# Substitutions in a minibinder against a DUF3037 protein

The target was a DUF3037 domain-containing protein from Actinomycetes.

Target sequence: MSHVFEYALLRAVPRQDRGEFMNVGVLLYCSAVDFLRCKTHVDEDRLRALDPRIDLELLHDSLKLWCGACDGSTEAQVRETSLGQRFRWLTAPRSTLLQTSPTHTGRTTSPERDLDRLWRTLVLPPE

Starting binder sequence: DEYERYFRKAMELISEQYPDYKLNFVFILPSKDGNKVYLMGAKRSKKITKYLLFEVLNGKVTVISEKTKPRKQ

Computed backbone of the complex, before any changes:
Amino acid sequence: MSHVFEYALLRAVPRQDRGEFMNVGVLLYCSAVDFLRCKTHVDEDRLRALDPRIDLELLHDSLKLWCGACDGSTEAQVRETSLGQRFRWLTAPRSTLLQTSPTHTGRTTSPERDLDRLWRTLVLPPE
Amino acid sequence: DEYERYFRKAMELISEQYPDYKLNFVFILPSKDGNKVYLMGAKRSKKITKYLLFEVLNGKVTVISEKTKPRKQ
């Protein structure tokens, strides 16, 4: 049985005025099976090459907070909201160091497998 | 837009109480008690950076975590 899922990429944006970014994670939502999870990877050398003044500790802490917010494990105490509401607010447009891509949709029989596939394909360094 | 208004109000409140902190990352999460706005602030010195995680709910600013890290220079 396939279900609709939605995903967005998490982007590190060192300077918003330049519009340069690097993918640092993926957030995936599948309402049919109550799935909201993210996976991250920060290639610090590539990010320093993009902007040598980037605050990597702020980025790592922001990613931890972001991913904890989607599964309710963060110190931010977000467990009282529905997963759909969390996805919509976490993927809202904003002008900050950590942003999201537009939301994309697809169909899945295993949101865990598709999250891993998107992470490997779009977030890990290309081969 | 409503998201931007929450963000701007929270920035204003935190900046008044923590003027030495540069505010960067933000998101908003709805809850049964209202919309909770989360911001991270950084205060840099020559050798360390102090990070605060702020939560703003109904006009009240709360520091919910704190970290001190050496600067990577």

All structures and binding effects described here were computed, not measured.

Trial 1. The predicted binding verdict on F25Y+V26D in the starting binder was that it worsened. In the binder's first strand, F25 had rested against target S62, W66 and L98, while the V26 backbone hydrogen-bonded to target R94. The variant could not be placed reliably. Adding a hydroxyl and a charge beside a largely nonpolar patch was probably costly, though neither substitution was tested alone.

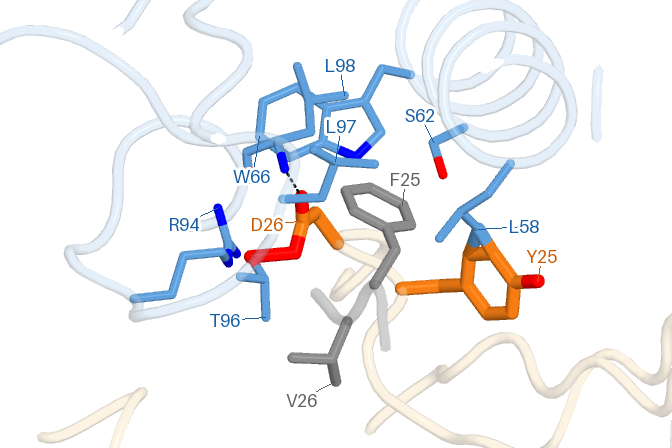
F25Y+V26D near target S62, W66, R94 and L98, with old side chains gray, new ones orange and target residues blue. Dashes in these pictures mark polar contacts in a single prediction; the text goes by what most predictions agree on, which may be fewer bonds.

Trial 2. Grafting Y3L+N35K onto the current lead, still the starting design, left its modelled grip about the same. Binder L3 kept the tyrosine's contacts with target W89 and A92 but lost the packing and hydrogen bond with R94, while binder K35 met W89 more fully than asparagine had. The binder's V26 backbone also let go of R94. Gains and losses may have cancelled, and neither substitution was kept.

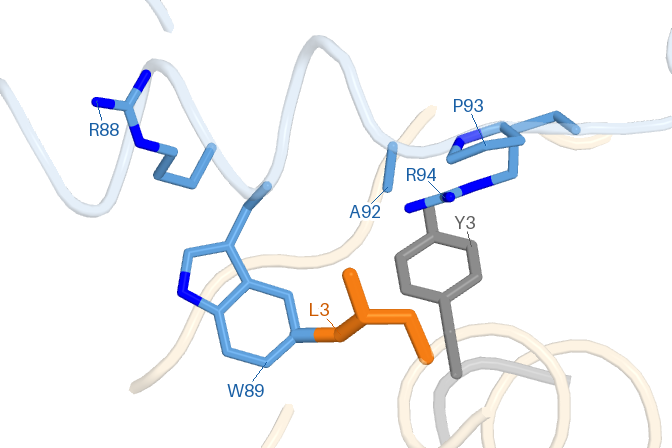
Y3L beside target W89, A92 and R94.

Trial 3. The I28P variant was predicted to lose affinity. Binder I28 had lain against target W89, and with proline there no dependable pose emerged. Proline removes a backbone NH and restricts the chain's shape, which the first strand apparently could not accommodate in this sequence.

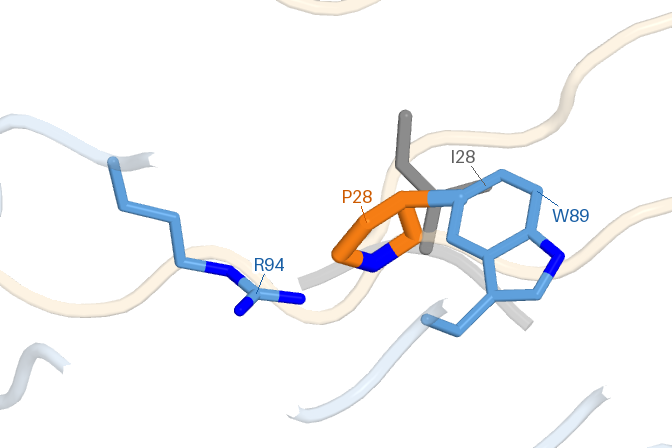
I28P beside target W89 and R94.

Trial 4. Had V26I+Y51I been adopted, the target would have been held about equally tightly, according to the prediction. Binder position 26 exchanged its backbone hydrogen bond to target R94 for packing against L65. Binder position 51 gave up target E57 and only grazed D61. The new nonpolar contact may have offset those losses, and the starting design remained the current lead.

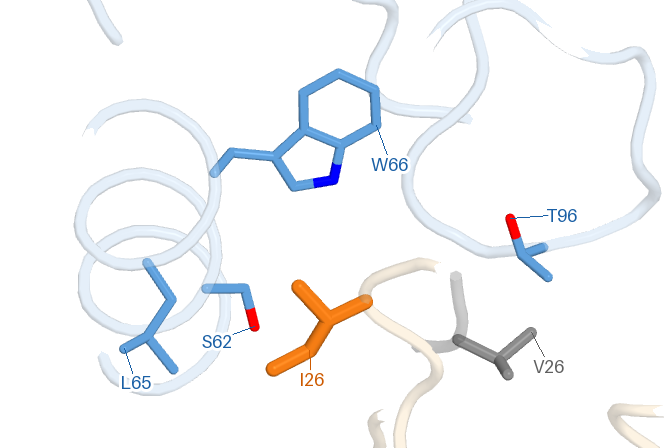
V26I among target S62, L65, W66 and T96.

Trial 5. The binder was modified through R44N, and its computed affinity fell. R44, in the binder's second strand, had formed a salt bridge with target D55. The shorter, neutral asparagine could not supply that charge pairing, a plausible reason why the variant had no trustworthy placement.

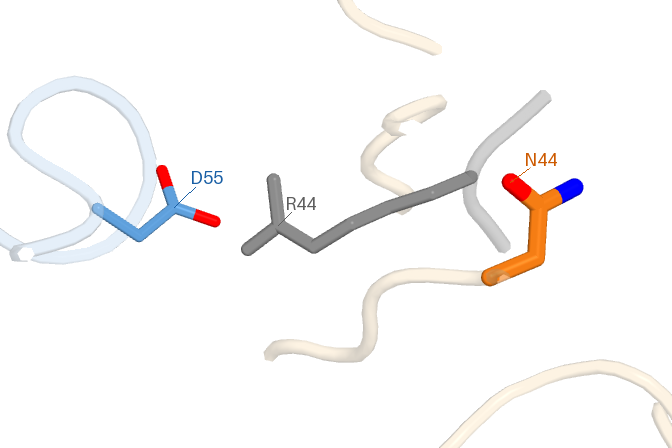
R44N near target D55, with the variant laid onto the earlier design's pose.

Trial 6. Binding was examined for F25P+N35V, and the result was a large predicted gain. Binder P25 sat against target T96, leaving the phenylalanine's contacts with S62, W66 and L98, and binder V35 packed against target W89, which asparagine had only brushed. The backbones of binder V26 and P30 gained hydrogen bonds to target W66 and T81 respectively, and binder S31 reached target E80. The first strand seemed better seated, although neither substitution could be credited alone. This variant became the current lead.

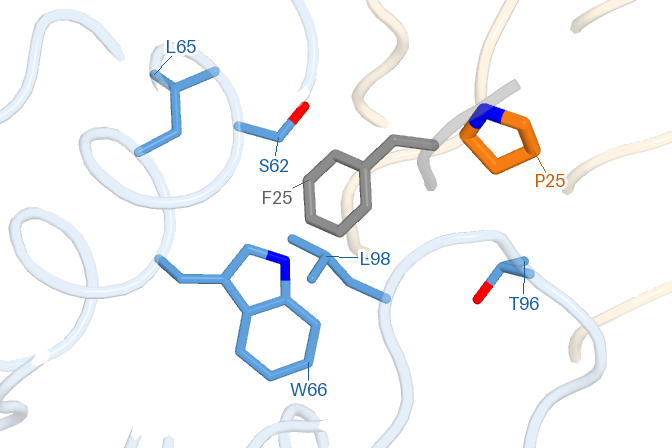
F25P among target S62, W66, T96 and L98.

Trial 7. For N24R+I64G, the computed verdict was much worse binding. Binder N24 had touched target L58, and binder I64 had covered target E75 and A76, but neither replacement held a lasting contact. The pose shifted, separating binder V26 from target L65 and W66 and binder I28 from target W89. The damage probably reflected this wider loss of first-strand contacts.

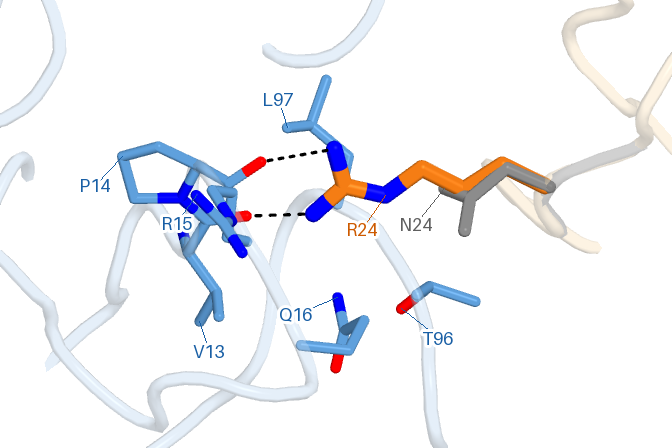
N24R near target R15, Q16, T96 and L97, with the old binder laid onto the new pose.

Trial 8. Grafting S31R+K32H onto the current lead greatly loosened its predicted grip. Both binder loop residues had engaged target E80, S31 through a hydrogen bond and K32 through a salt bridge. The variant gave no reliable pose. Histidine, mostly uncharged at neutral pH, was probably a poor substitute for lysine, and the bulkier arginine may also have contributed.

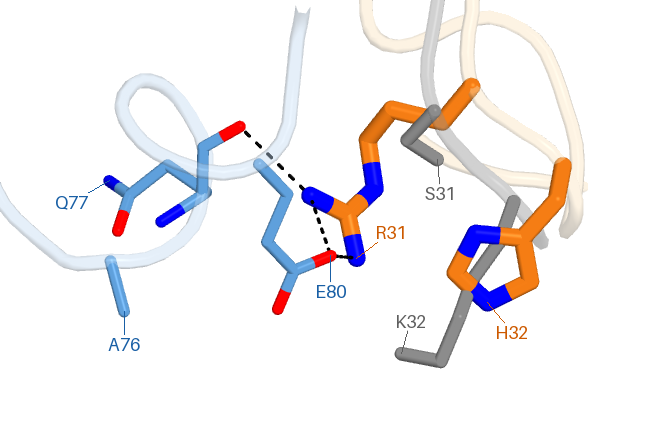
S31R+K32H beside target A76, Q77 and E80.

Trial 9. The N24F+Y38E variant was predicted to lose a great deal of affinity. Binder N24 had lain beside target L58 and binder Y38 against target A76, and the altered binder could not be positioned with confidence. Crowding at position 24, or a charge replacing the ring at 38, could have been responsible.

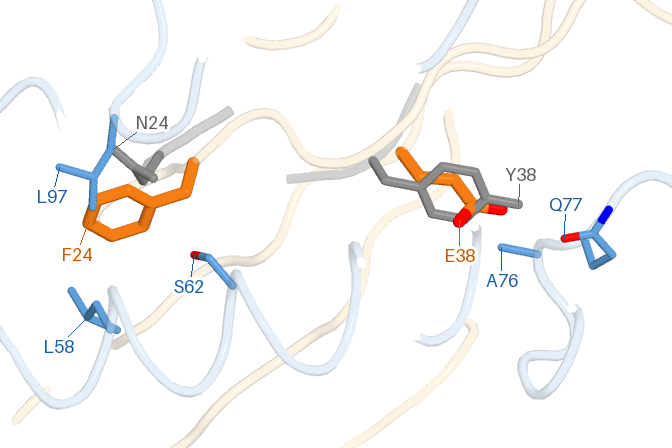
N24F+Y38E near target L58, S62, A76 and L97.

Trial 10. With L29V, the target was expected to be held far more weakly. Binder L29 had reached target V78 and R86, whereas valine made no stable contact. Hydrogen bonds from binder Y3, V26 and P30 to target W89, W66 and T81, respectively, also disappeared. This isolated substitution suggested that leucine's reach helped seat the whole strand, and that being nonpolar was not enough.

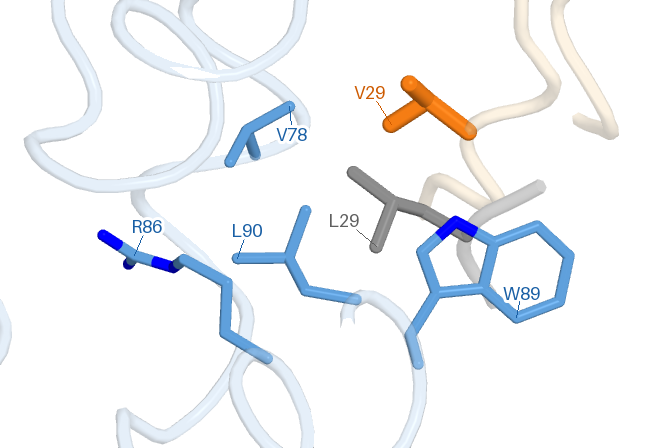
L29V among target V78, R86, W89 and L90.

Trial 11. When the binder was modified through N24Q+K67R, its predicted affinity fell sharply. Binder Q24 kept target L58 and added L97, but binder R67 bridged only to target D61, where lysine had paired with E57 as well. Binder Y3 lost its hydrogen bond to target W89 and its contact with R94, and binder F7 moved from target T96 to R94. Two conservative changes thus appeared to disturb both charge pairing and the binder's N-terminal contacts.

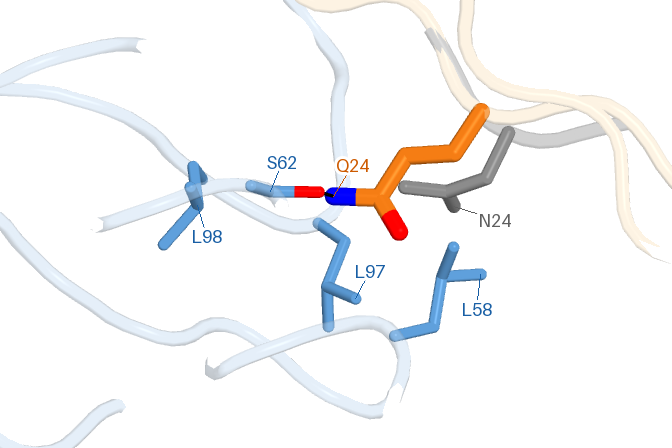
N24Q among target L58, S62, L97 and L98.

Trial 12. Binding was computed for P25L+S31R, and the result was a loss relative to the current lead. Binder L25 still touched target T96. Binder R31 replaced serine's hydrogen bond to target E80 with a salt bridge, also reaching Q77 and the A76 backbone. However, binder K36 lost its own bridge to E80, Y38 left target A76, and Y3 lost its bond to target W89. The arginine's new contacts may have come at the expense of existing ones.

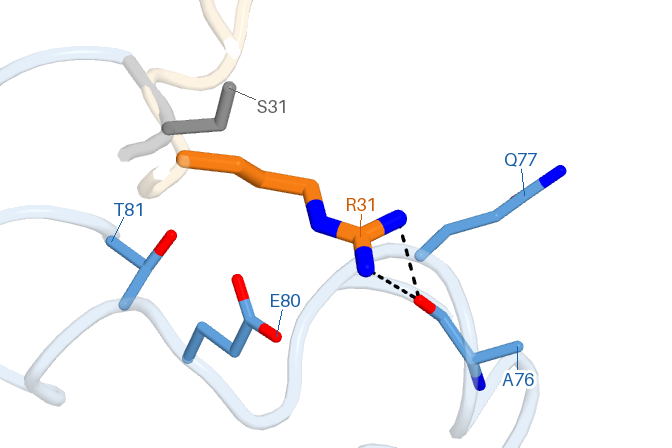
S31R beside target A76, Q77 and E80.

Trial 13. The verdict on I28W+S65H was that modelled binding worsened greatly. Binder W28 still met target W89, while binder H65 lost serine's contact with target E75. Binder Y3 loosened from target W89 and R94, and binder P25 left target T96, despite new packing elsewhere on target L65 and D61. The large indole may have displaced its neighbours, but its effect was not isolated.

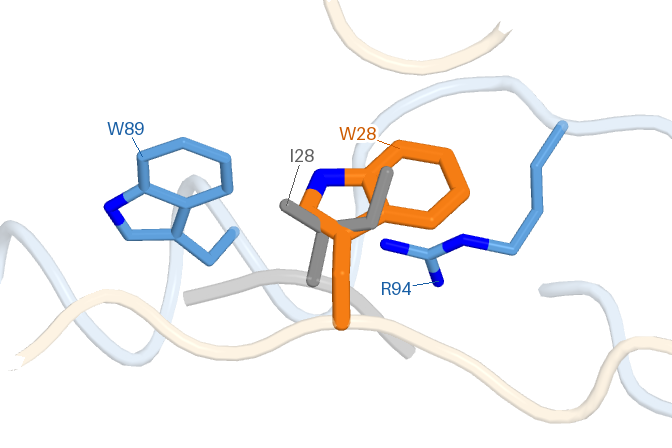
I28W beside target W89 and R94.

Trial 14. Grafting I28P onto the current lead improved its predicted grip. Proline preserved the contact with target W89, and binder Y6, Y38 and Y51 gained packing on target W89, L65 and D55 respectively. Binder V26 lost its hydrogen bond to target W66, and binder M40 left L65. The same substitution had hurt in trial 3, so F25P+N35V had presumably created a strand arrangement that suited it. It was carried forward.

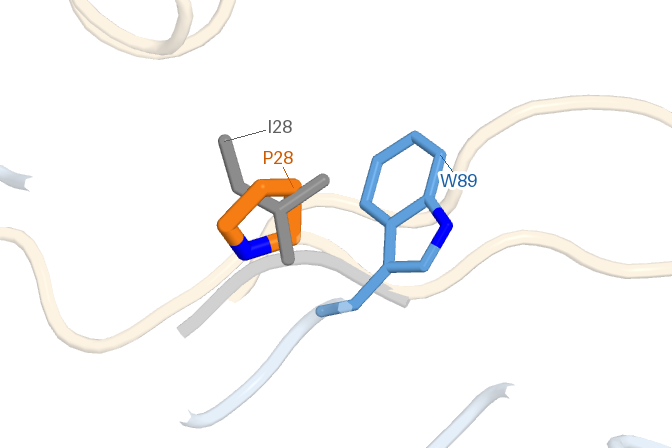
I28P beside target W89.

Trial 15. With M40I+L53T, the target was expected to be held more tightly. Binder M40 had touched target L58 and D61, and isoleucine extended this to S62 and L65 on the same helix. Binder T53 retained leucine's contact with L65. Binder K32 and K67 added packing on target E80 and D61, while binder L29 and Y38 released target V78 and A76. Both new residues were beta-branched, a shape that suits strands and may have improved the fit against the helix. The pair was kept.

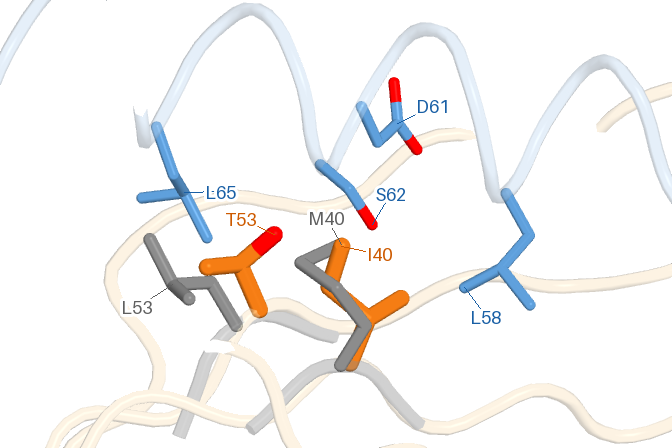
M40I+L53T against target L58, D61, S62 and L65.

Trial 16. The binder was altered through Y6M+Y38L, and its modelled affinity fell. Binder M6 still lay against target W89, but binder L38 lost the tyrosine's contact with target L65 and only skimmed E75. Binder D1 left target R94 and S95, and binder Y51 left target L58. Renewed packing of binder L29 on target V78 and R86 apparently did not compensate for removing the two rings.

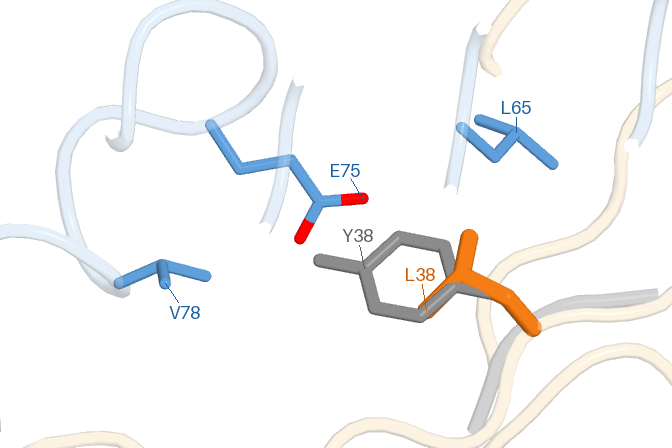
Y38L near target L65, E75 and V78.

Trial 17. Binding was examined for V26W, and the result was a large predicted loss. Binder V26 had touched target L65, whereas tryptophan spread over L65, W66, A69 and L90, the patch that binder F27 occupied in the current lead. The pose moved, and binder D1 and Y3 lost contacts along the target's A92 to S95 loop. The larger side chain probably won its contacts by pushing the binder out of position.

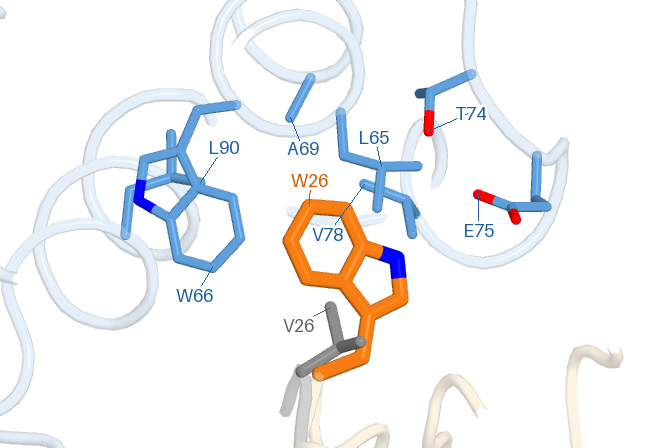
V26W among target L65, W66, A69 and L90, with the old binder laid onto the new pose.

Trial 18. For F27V, the predicted verdict was weaker binding. Binder F27 had nestled among target L65, W66, A69 and L90, while valine made only glancing contact with W66, W89, L90 and R94. Binder Y51 and K67 also lost packing on target L58 and D61. Valine was probably too small to fill this hydrophobic site.

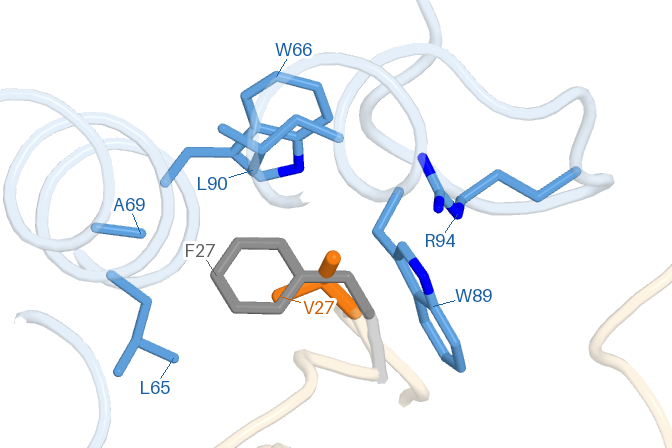
F27V among target L65, W66, A69 and L90.

The best design overall came from trial 15 and carried F25P+I28P+N35V+M40I+L53T. It was predicted to bind far better than the start, with a confidently modelled interface.

Final binder sequence: DEYERYFRKAMELISEQYPDYKLNPVFPLPSKDGVKVYLIGAKRSKKITKYLTFEVLNGKVTVISEKTKPRKQ

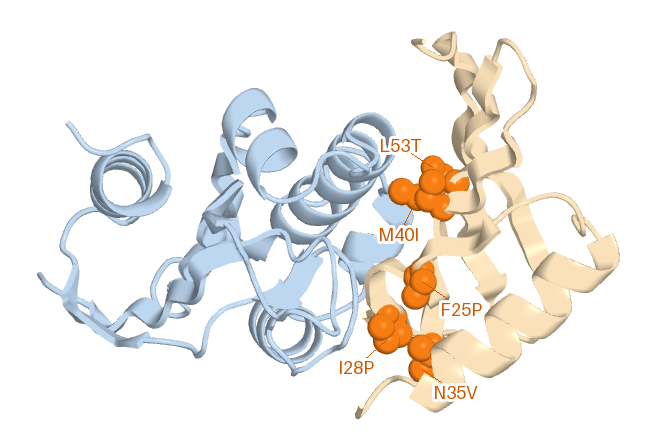
The whole final complex, with the target pale blue, the binder pale orange and side chains that differ from the start as orange spheres.

The predictions favored a binder whose first strand presented closely sized nonpolar side chains. At its centre, aromatic F27 filled the site formed by target L65, W66, A69 and L90. Binder position 26 suited valine, with isoleucine tolerated in the starting design, and position 29 needed leucine's reach. Prolines at 25 and 28 lay against target T96 and W89, although P25 arrived together with V35 and P28 helped only afterwards. Binder Y3, Y6, P30 and V35 completed the cluster around target W89.

Along the target helix from E57 to L65, the favored binder combined beta-branched I40 and T53 with tyrosines at 38 and 51, and K67 paired with target E57 and D61. Near target E80, the predictions preferred keeping binder S31 and K32, and in the starting design they preferred positively charged R44 opposite target D55.

They argued against shrinking binder positions 27 or 29 and against tryptophan at 26. Variants that enlarged N24, placed tryptophan at 28 or introduced an acid at 26 or 38 also fared worse, though always alongside a second substitution. Extra contacts at one residue were a poor guide when they came with losses across the rest of the interface.